User: The target is glutathione transferase from Rhabditida, and a minibinder is being designed against it.
Target sequence: MVQYKLTYFDGRGAAEVIRQLFVLAGQEYKDVRLTHEEWPKHKAEMPFGQLPVLEVDGKQLPQSFAIVRFLARKFGFAGKNAWEEAVVDSIADQYKDFMNEVRPFFRVVMGMDKGDVKAMEKDVFEPARQKFLTMITKILKQNKSGMFSFPKVS
Starting binder: MSIDEIRELFKLMEDLIEDLSKDDDGSDDEKEEEFEELEMKFFISIVAAFSGSSSSIFSIFFS

Structure prediction before any mutation:
Amino acid sequence: MVQYKLTYFDGRGAAEVIRQLFVLAGQEYKDVRLTHEEWPKHKAEMPFGQLPVLEVDGKQLPQSFAIVRFLARKFGFAGKNAWEEAVVDSIADQYKDFMNEVRPFFRVVMGMDKGDVKAMEKDVFEPARQKFLTMITKILKQNKSGMFSFPKVS
Amino acid sequence: MSIDEIRELFKLMEDLIEDLSKDDDGSDDEKEEEFEELEMKFFISIVAAFSGSSSSIFSIFFS
């Protein structure tokens, strides 16, 4: 039986999706939550000196998006074979490109940066969204032709 | 996966953007954590949708 341990701070952030994946899969894991006072004692033990870190039978995997991709593949949320996993990855990477384009808009929306929310919605968010949706629509239309093999769930 | 599922996900994103613009309390560190959580929720939702998982997954991540 594979033993999973997730280490993060006592907060949601990058770890919450990881915790939700374990719950969704019905997979038991140890949810270790460090206080900020405890963290300096453990920082040198972590591969990149950062959290979250997932341990799989004692082997450490850092980086929240790598952890999510690993678990999604393990739990059957990322395709049925290597080719399907690569296709899903390519779409996920396109989504990350989209998020990088819209990050300045989200920072203004959340009050972290100064800016005009309505102007940036029109000039940053809407064009990026339309570009991503156009790209995804093209891929979905081509799925029948066999150009992209997408996983199907029955 | 259908284009309708992706459009539904973007509708959720637009609703969350509206909610985020109304919430102006919290430190920059708390806001960075909130943004990272949001980014990851949409990331995994995209992965799941294209792997053929049902749209009920969205409710798990966004509840």
The structures and the binding outcomes are all computed, not measured, so experiments could turn out differently. Could you describe how the E36Y mutant fares against the target compared with the starting binder?

Reply: It is predicted to fare about equally, so the starting binder stays the running best and keeps Glu36. This residue is on the binder's second helix, where the glutamate packs only on the target's Ala14. Tyrosine keeps that contact, adds packing on the target's Phe65 and forms a hydrogen bond to its Ser64. Elsewhere, the binder's Glu33 gains a hydrogen bond to the target's Tyr8, while the binder's Met40 loses its contact with Val68. On paper that is a net gain, yet the prediction doesn't reward it, and the contacts don't say why.

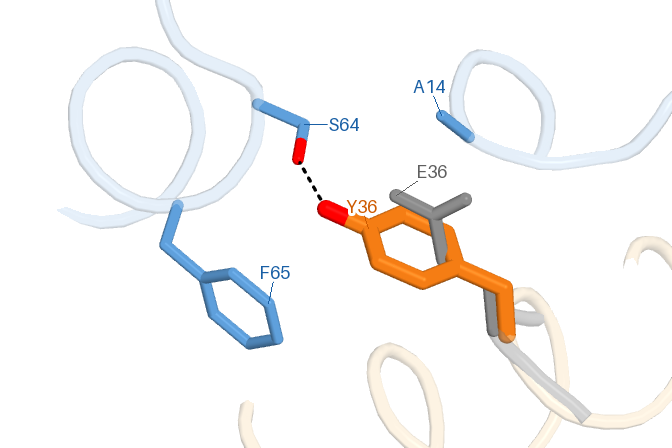
E36Y in close-up, with the old side chain in gray, the new one in orange and the target's Ala14, Ser64 and Phe65 in blue. In every panel, a dashed line is a polar contact in that particular model; the text counts only contacts that most of the models share.

User: Next, M40L + F43Y + F50M, all on the second helix. In the computational model, do these swaps tighten or loosen the complex with the target?

Reply: They tighten it, according to the model, and this mutant becomes the running best, so Leu40, Tyr43 and Met50 are carried forward. Leu40 keeps every contact Met40 had, with the target's Ala14, Val17, Ser64, Phe65 and Val68. Tyr43 packs on the same six residues as Phe43 did (Phe65, Val68, Arg69, Ala92, Tyr95 and Lys96) and adds a hydrogen bond to Arg69. Met50 still packs on Ile91 and Leu140, gives up Ile136 and Phe150, and picks up Val88.

The new bond at Tyr43 is a plausible contributor, since it adds a polar contact without costing any packing. But the three swaps arrive together, so none can take the credit alone.

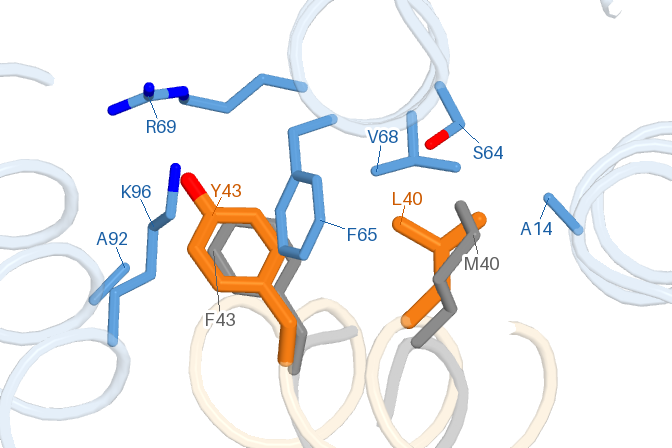
M40L and F43Y in close-up, with the target's Ala14, Ser64, Phe65, Val68, Arg69, Ala92 and Lys96.

User: Take that new tyrosine, then. If the Y43I mutant were made, would it lose grip on the target?

Reply: Yes, its grip is predicted to loosen badly: it ranks far worse, and Tyr43 stays. In the running best, Tyr43 lies across a broad patch of the target, from Phe65 and Val68 to Tyr95 and Lys96, with its hydrogen bond to Arg69. With isoleucine there, the model no longer places the binder with any confidence, so there are no new contacts to compare. A likely reason is that isoleucine has neither the aromatic ring to cover that patch nor the hydroxyl to bond with Arg69.

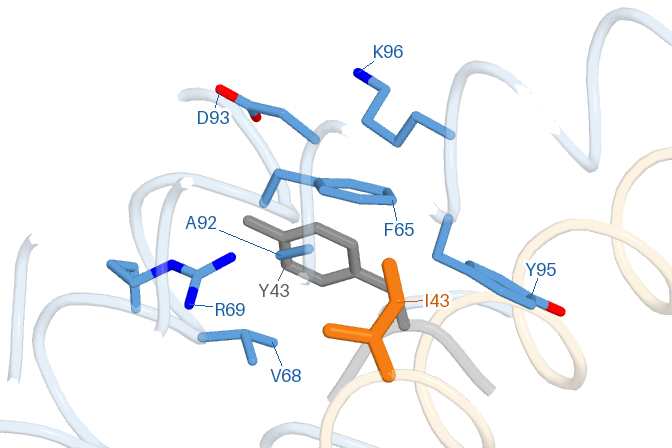
Y43I in close-up, with the target's Phe65, Val68, Arg69, Ala92, Asp93, Tyr95 and Lys96.

User: Explain what I17L does to the binding of the binder. It looks like a very mild change.

Reply: It impairs binding in the prediction, so Ile17 stays. Residue 17 is on the first helix, where isoleucine packs on the target's Phe105, Phe106, Val109 and Phe125. Leucine keeps Phe106 and Val109 but loses the other two phenylalanines. Some contacts further off also go, including the binder's Glu34 with Met110 and its Met50 with Val88.

Leucine is just as greasy and has the same number of atoms, so the difference is probably one of shape: the isoleucine side chain seems to fill this pocket better.

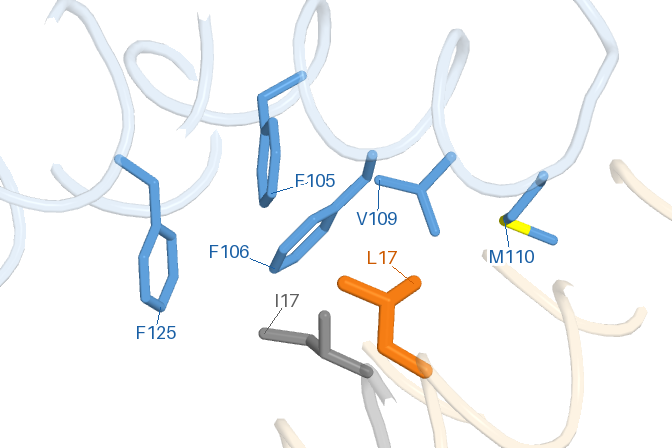
I17L in close-up, with the target's Phe105, Phe106, Val109, Met110 and Phe125.

User: Further along that helix, how does the L20E mutant fare against the target compared with the running best?

Reply: Far worse, by the model's estimate, and Leu20 is kept. That leucine packs on the target's Met110, a greasy contact near the end of the first helix. Once glutamate replaces it, the model can't settle on a reliable placement for the binder. The likely problem is charge: an acidic side chain gains nothing from a methionine and pays a price for leaving water to sit beside it.

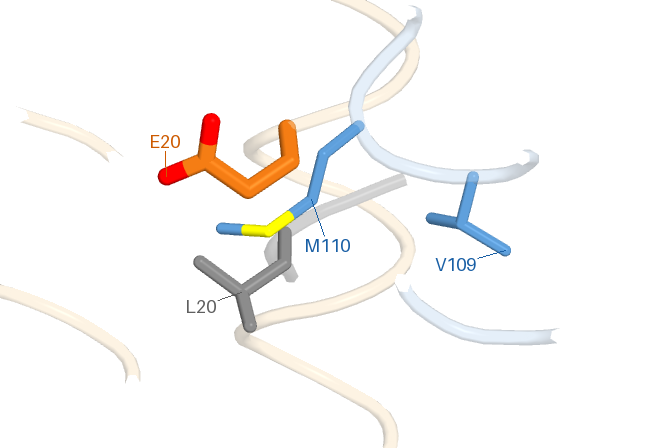
L20E in close-up, with the target's Val109 and Met110.

User: Now K31Q, near the start of the second helix. Does the swap tighten or loosen the modelled complex?

Reply: It loosens the modelled complex, so Lys31 stays. The contacts give little warning of this. Lysine's side chain makes a hydrogen bond to the backbone of the target's Met110 and packs on Met112, and glutamine does both as well. The only listed loss is at the far end of the interface, where the binder's Met1 lets go of Phe148. Glutamine is shorter and uncharged, which may matter, but nothing in the contacts shows how.

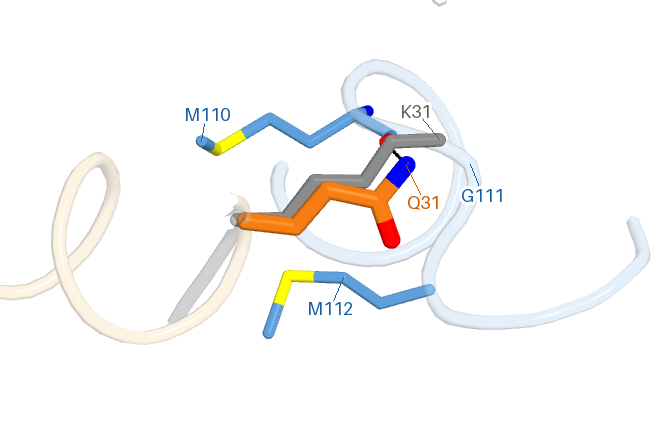
K31Q in close-up, with the target's Met110, Gly111 and Met112.

User: If the L20M + K41Q + I44L mutant were made, would it lose grip on the target?

Reply: Yes, and by a wide margin in the prediction, so all three swaps are dropped. On the first helix, Met20 makes only a faint contact with the target's Met110, where Leu20 packs properly. On the second, Gln41 removes a positive charge that sits close to the target's Arg12 and packs on Val17. Leu44 trades Val68 for Val17 and Gln20 while keeping Leu21.

The whole binder also shifts on the target, and its Met13 loses Phe98 and Phe106. Removing a like charge next to Arg12 sounds helpful, but it doesn't rescue this mutant. With three swaps and a moved pose, the blame can't be assigned.

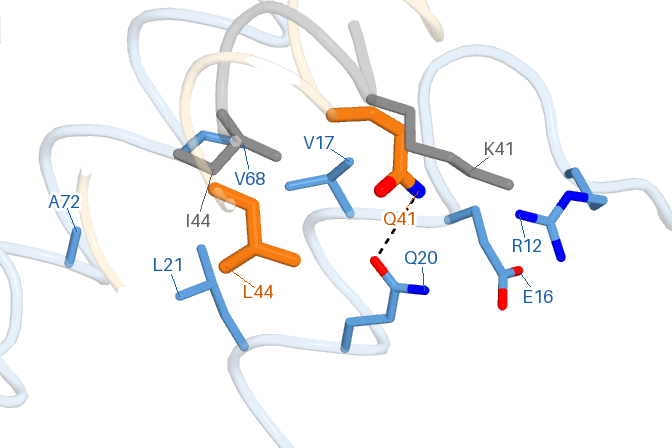
K41Q and I44L in close-up, with the target's Arg12, Glu16, Val17, Gln20, Leu21, Val68 and Ala72.

User: Explain what D28S + I57L + F61V does to the binding of the binder.

Reply: It impairs binding, the model predicts, and the running best is unchanged. Asp28, at the start of the second helix, only grazes the target's Met112, and Ser28 has no steady contact at all. On the third helix, Leu57 keeps Leu24 but loses Phe77. Phe61 packs on Gln20 and Leu21, whereas Val61 just brushes Gln20. The shrunken side chain at 61 may be part of the trouble, as valine is much smaller than phenylalanine, though the swaps aren't separated here.

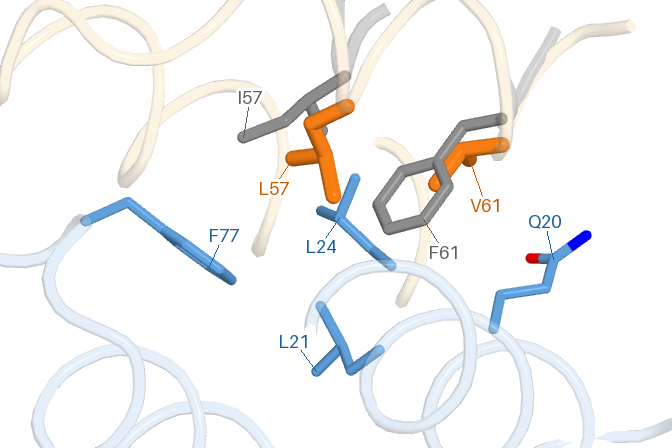
I57L and F61V in close-up, with the target's Gln20, Leu21, Leu24 and Phe77.

User: Staying at that position, how does F61Y on its own compare with the running best?

Reply: About equally, as far as the model can tell, so Phe61 remains. Tyrosine keeps the packing on the target's Gln20, adds Val17 and forms a hydrogen bond to the backbone of Val17, but it loses Leu21. Elsewhere, the binder's Glu33 gains Gly13 and its Ser56 gains Leu24, while Met1 loses Phe148 and Met13 loses Tyr95. The gains and losses may simply balance. Either way, this spot at the end of the third helix seems to accept a ring with or without a hydroxyl.

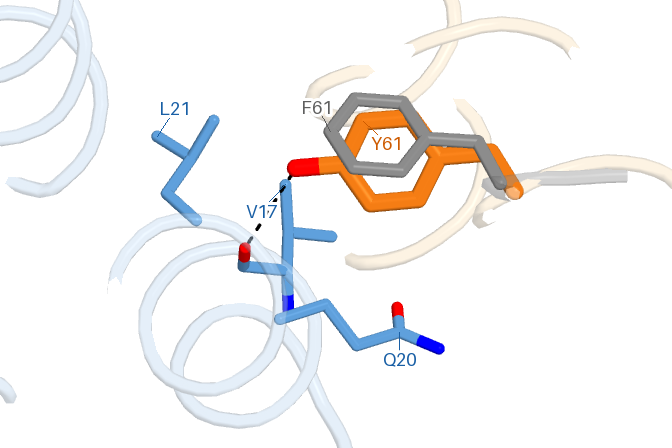
F61Y in close-up, with the target's Val17, Gln20 and Leu21.

User: In the computational model, does M13F + E34M + S51D tighten or loosen the complex?

Reply: It loosens the complex there, so Met13, Glu34 and Ser51 all stay. Met13, on the first helix, packs on the target's Tyr95, Phe98, Phe106 and Phe125; Phe13 has only a faint touch on Tyr95. Met34 still packs on Met110, as Glu34 does. Ser51, late in the second helix, makes a hydrogen bond to the backbone of Phe77, and Asp51 loses it, with only weak contacts left around Gly76, Phe77 and Ala78.

The binder also shifts its pose, and Ile17 loses Phe105 and Val109. Phenylalanine may be too bulky for the place Met13 occupies, but the three swaps can't be told apart.

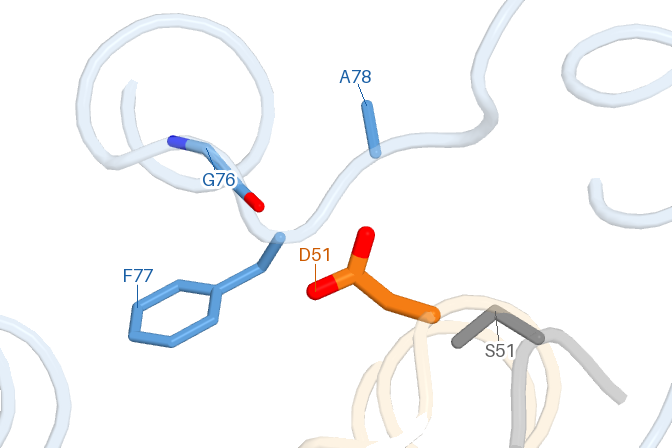
S51D in close-up, with the old binder laid onto the new pose and the target's Gly76, Phe77 and Ala78.

User: If the M13A + E32R + I46M mutant were made, would it lose its grip?

Reply: Yes, the prediction has its grip loosening greatly, and the running best stands. In that design, Met13 packs among the target's aromatic residues, Glu32 forms a salt bridge with Arg107 and packs on Met112, and Ile46 packs on Tyr95 and Phe132. The mutant has no placement the model trusts, so its new contacts can't be read. One likely contributor is E32R, which puts a positive charge where a negative one pairs with an arginine. Still, alanine at 13 also removes a good deal of bulk, and the two effects aren't isolated.

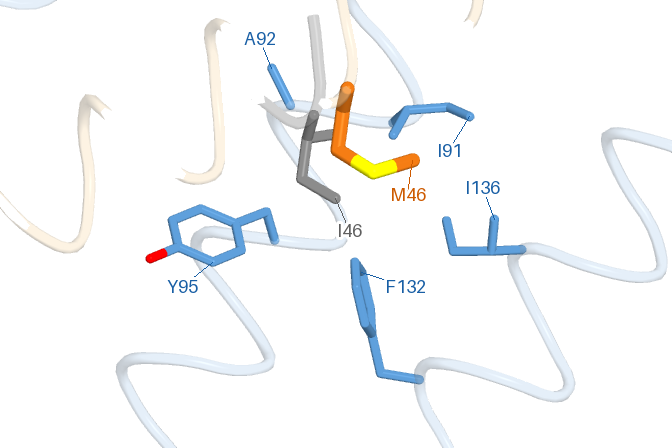
I46M in close-up, with the target's Ile91, Ala92, Tyr95, Phe132 and Ile136.

User: Explain what M1L + I3Y + I57H does to the binding of the binder.

Reply: It strongly impairs predicted binding, and none of the three is kept. Met1 packs on the target's Leu140 and Phe148, but Leu1 only skims Leu140. Ile3, at the start of the first helix, packs on Thr137 and Leu140, while Tyr3 makes weak contact with Leu133 and Thr137. On the third helix, His57 holds Leu24 but loses Phe77.

So all three positions end up with less packing, which fits the result. The more polar histidine may suit that greasy spot poorly, but its share of the loss is unknown.

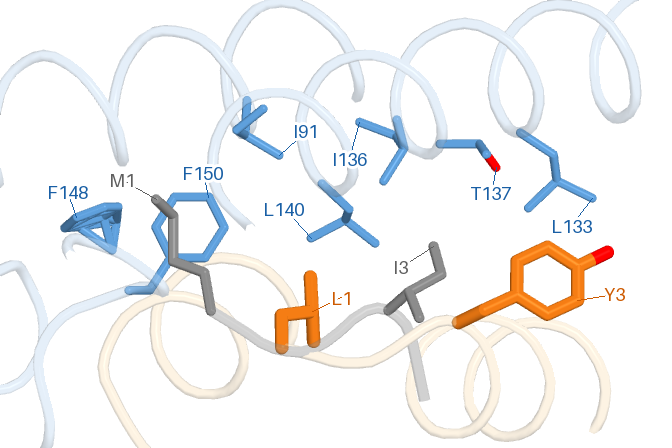
M1L and I3Y in close-up, with the target's Ile91, Leu133, Ile136, Thr137, Leu140, Phe148 and Phe150.

User: How does E39D fare against the running best? It only shortens an acidic side chain on the second helix.

Reply: It fares better in the prediction and becomes the running best, so Asp39 joins Leu40, Tyr43 and Met50. This is a single swap, so the gain belongs to it. Glu39 packs on the target's Phe65 and Met99 and has a salt bridge with Arg103. Asp39 gives all of that up for a hydrogen bond to Tyr95.

Arg103 isn't left without a partner, because the binder's Glu32 now pairs with it as well as with Arg107. Ile46 also gains Ile91, and Met1 gains Met147. The shorter acid perhaps fits better beside Tyr95 while Glu32 takes over the charge pairing.

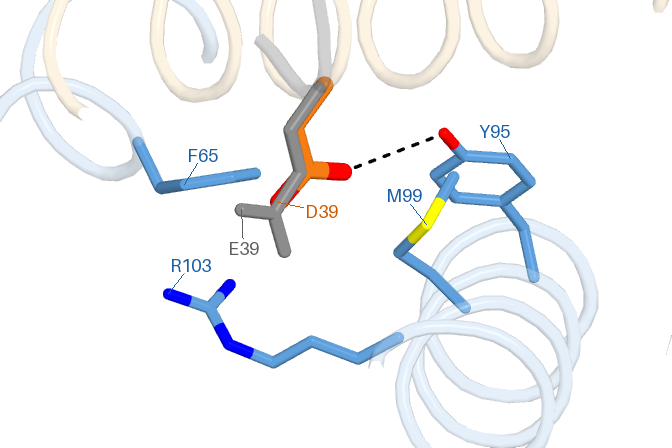
E39D in close-up, with the target's Phe65, Tyr95, Met99 and Arg103.

User: With Asp39 in place, does S53K tighten or loosen the modelled complex?

Reply: Neither, really: the model ranks it about level, and Ser53 stays. At the start of the third helix, Ser53 packs on the target's Phe77. Lys53 keeps that contact, and its side chain adds a hydrogen bond to the backbone of Gly76. Meanwhile Asp39 gains a salt bridge with Lys96, but Glu32 loses the one with Arg103, and Met1 loses Met147. The new bond may be offset by those losses.

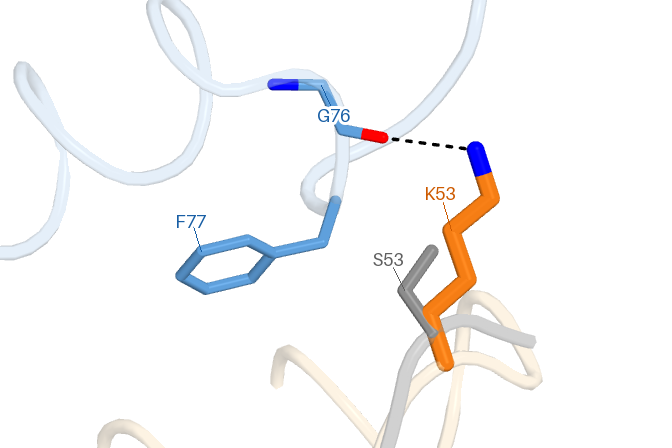
S53K in close-up, with the target's Gly76 and Phe77.

User: If the D28I + E32F + V47G mutant were made, would it lose grip on the target?

Reply: Yes, it is predicted to lose a great deal of grip, so these swaps are dropped. Phe32 packs on the target's Met110, but the salt bridges from Glu32 to Arg103 and Arg107 are gone. Val47, on the second helix, packs on Phe77, Ala78 and Val88, and glycine leaves only faint contacts there. Ile28 barely reaches Met110. Ile3 also loses both Thr137 and Leu140.

Losing two charge pairs and a greasy side chain at once fits a large drop, though how much each one costs is unclear.

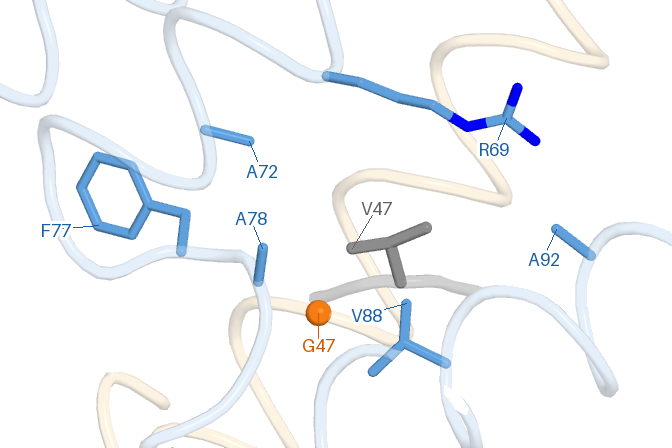
V47G in close-up, with the target's Arg69, Ala72, Phe77, Ala78, Val88 and Ala92.

User: Explain what E14L does to the binding of the binder.

Reply: It impairs binding, on the model's reckoning, and Glu14 stays. On the first helix, this glutamate packs on the target's Phe125 and forms a salt bridge with Arg129. Leucine can't form that bridge, and it packs on Phe105 instead. A few contacts appear elsewhere, such as the binder's Glu18 with Val109, but Met13 loses Phe125 and Ile3 loses Thr137. The likeliest reason is the lost charge pair, which one new greasy contact doesn't replace.

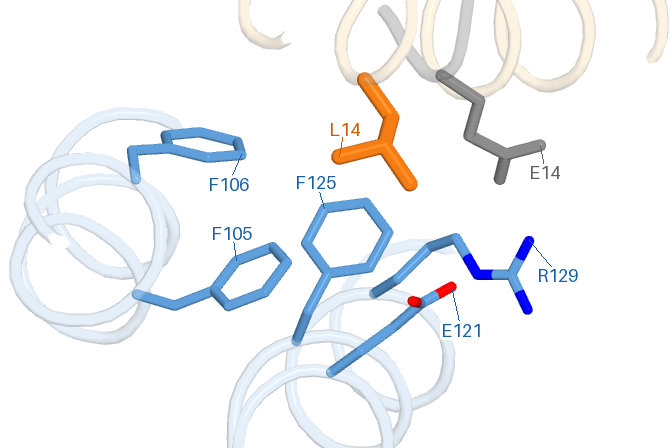
E14L in close-up, with the target's Phe105, Phe106, Glu121, Phe125 and Arg129.

User: Lys41 sits close to the target's Arg12. How does the K41H mutant fare compared with the running best?

Reply: Far worse, the prediction says, so Lys41 stays despite its like-charged neighbor. Both side chains pack on the target's Val17, and histidine even eases the charge clash. Elsewhere, the binder's Glu33 loses its hydrogen bond to Tyr8, and Ile44 swaps Phe77 for Val17. Those changes look too small for so large a drop, and the contacts don't explain it.

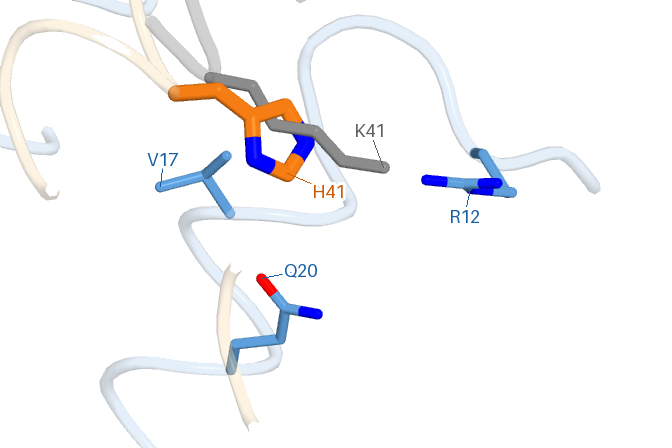
K41H in close-up, with the target's Arg12, Val17 and Gln20.

User: In the computational model, does I3E + I60E + F61L tighten or loosen the complex?

Reply: Neither: the modelled complex ranks about the same, and the running best is kept. Glu3 still packs on the target's Thr137 and Leu140 and adds a hydrogen bond to Thr137. Glu60, on the third helix, keeps Gln20 and Leu24, and its backbone now bonds to Gln20. Leu61 holds only Gln20, losing Val17 and Leu21. The new polar contacts may make up for the smaller side chain at 61, but a bundle can hide a gain and a loss that cancel.

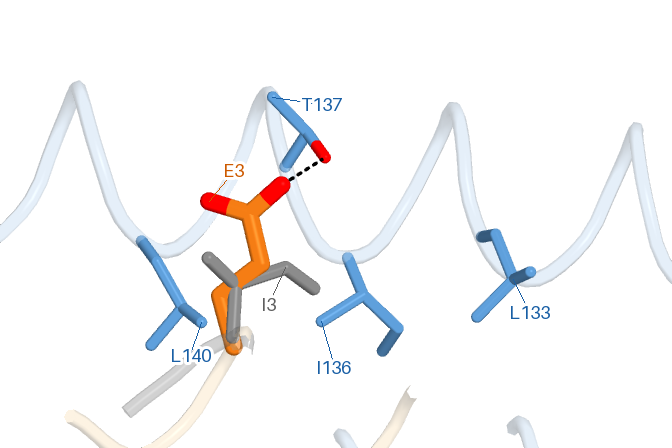
I3E in close-up, with the target's Leu133, Ile136, Thr137 and Leu140.

User: Back to position 43. If the Y43M mutant were made, would it lose grip on the target?

Reply: Yes, its grip is predicted to loosen, though less drastically than with isoleucine, and Tyr43 stays. Methionine is long enough to keep Phe65, Val68, Arg69, Ala92 and Tyr95, but it loses Lys96 and the hydrogen bond to Arg69. Glu32 also drops its salt bridge with Arg103. Most of the packing survives, so the missing ring and hydroxyl are the likely cost.

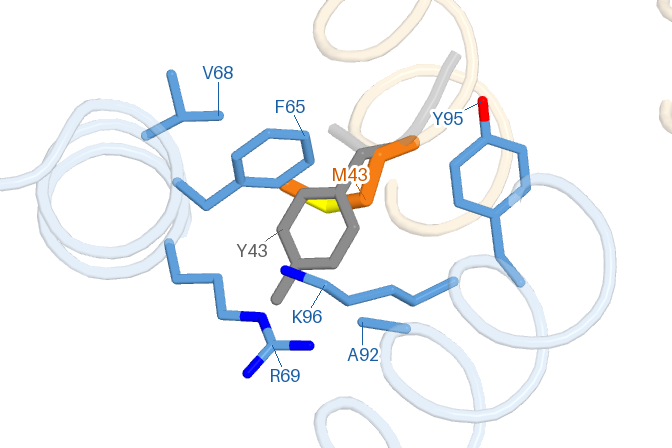
Y43M in close-up, with the target's Phe65, Val68, Arg69, Ala92, Tyr95 and Lys96.

User: Which design is the best overall, and what does it say about what this target wants from a binder?

Reply: The best is the starting binder with M40L + F43Y + F50M + E39D, and it is predicted to do far better than the start.
Best design: MSIDEIRELFKLMEDLIEDLSKDDDGSDDEKEEEFEELDLKFYISIVAAMSGSSSSIFSIFFS

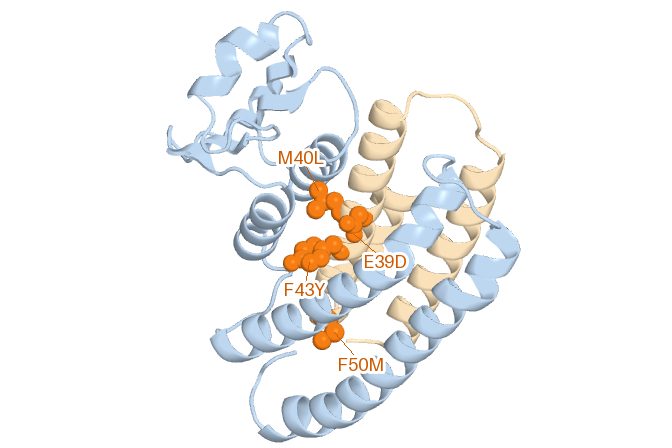
The whole complex, with the target in pale blue, the binder in pale orange and the side chains that differ from the start as orange spheres.

The predictions favor a second helix with tyrosine at 43, where a ring and a hydroxyl meet a patch running from the target's Phe65 to Lys96. Isoleucine and methionine both do worse there. They also favor aspartate over glutamate at 39, beside Tyr95. Leu40 and Met50 come in with a winning bundle, so their own worth is unproven.

On the first helix, the target's phenylalanines and Met110 call for greasy side chains of the right shape: isoleucine at 17 rather than leucine, and leucine at 20, never an acid. Met13 probably belongs to this group, but it is only tested in bundles.

Charge matters where the target offers arginines. Glu14 pairs with Arg129, and losing it costs predicted binding. Glu32 pairs with Arg103 and Arg107, and both mutants that replace it fall far behind, though always with other swaps alongside. Lysine is favored at 31 and 41, for reasons the contacts don't reveal.

Other places are more forgiving. Tyrosine at 36, lysine at 53 and tyrosine at 61 each leave the prediction about level, as does the bundle with glutamate at 3 and 60. Val47, Ser51 and Ile57 are best left alone until single swaps test them, since every bundle that changes one of them does worse.

What to avoid, then, is an acid against Met110, a small or ringless side chain at 43, and the loss of an acid that pairs with an arginine, unless a neighbor takes over, as Glu32 appears to when Asp39 comes in. Extra contacts alone are a poor guide: several mutants gain them and rank no higher.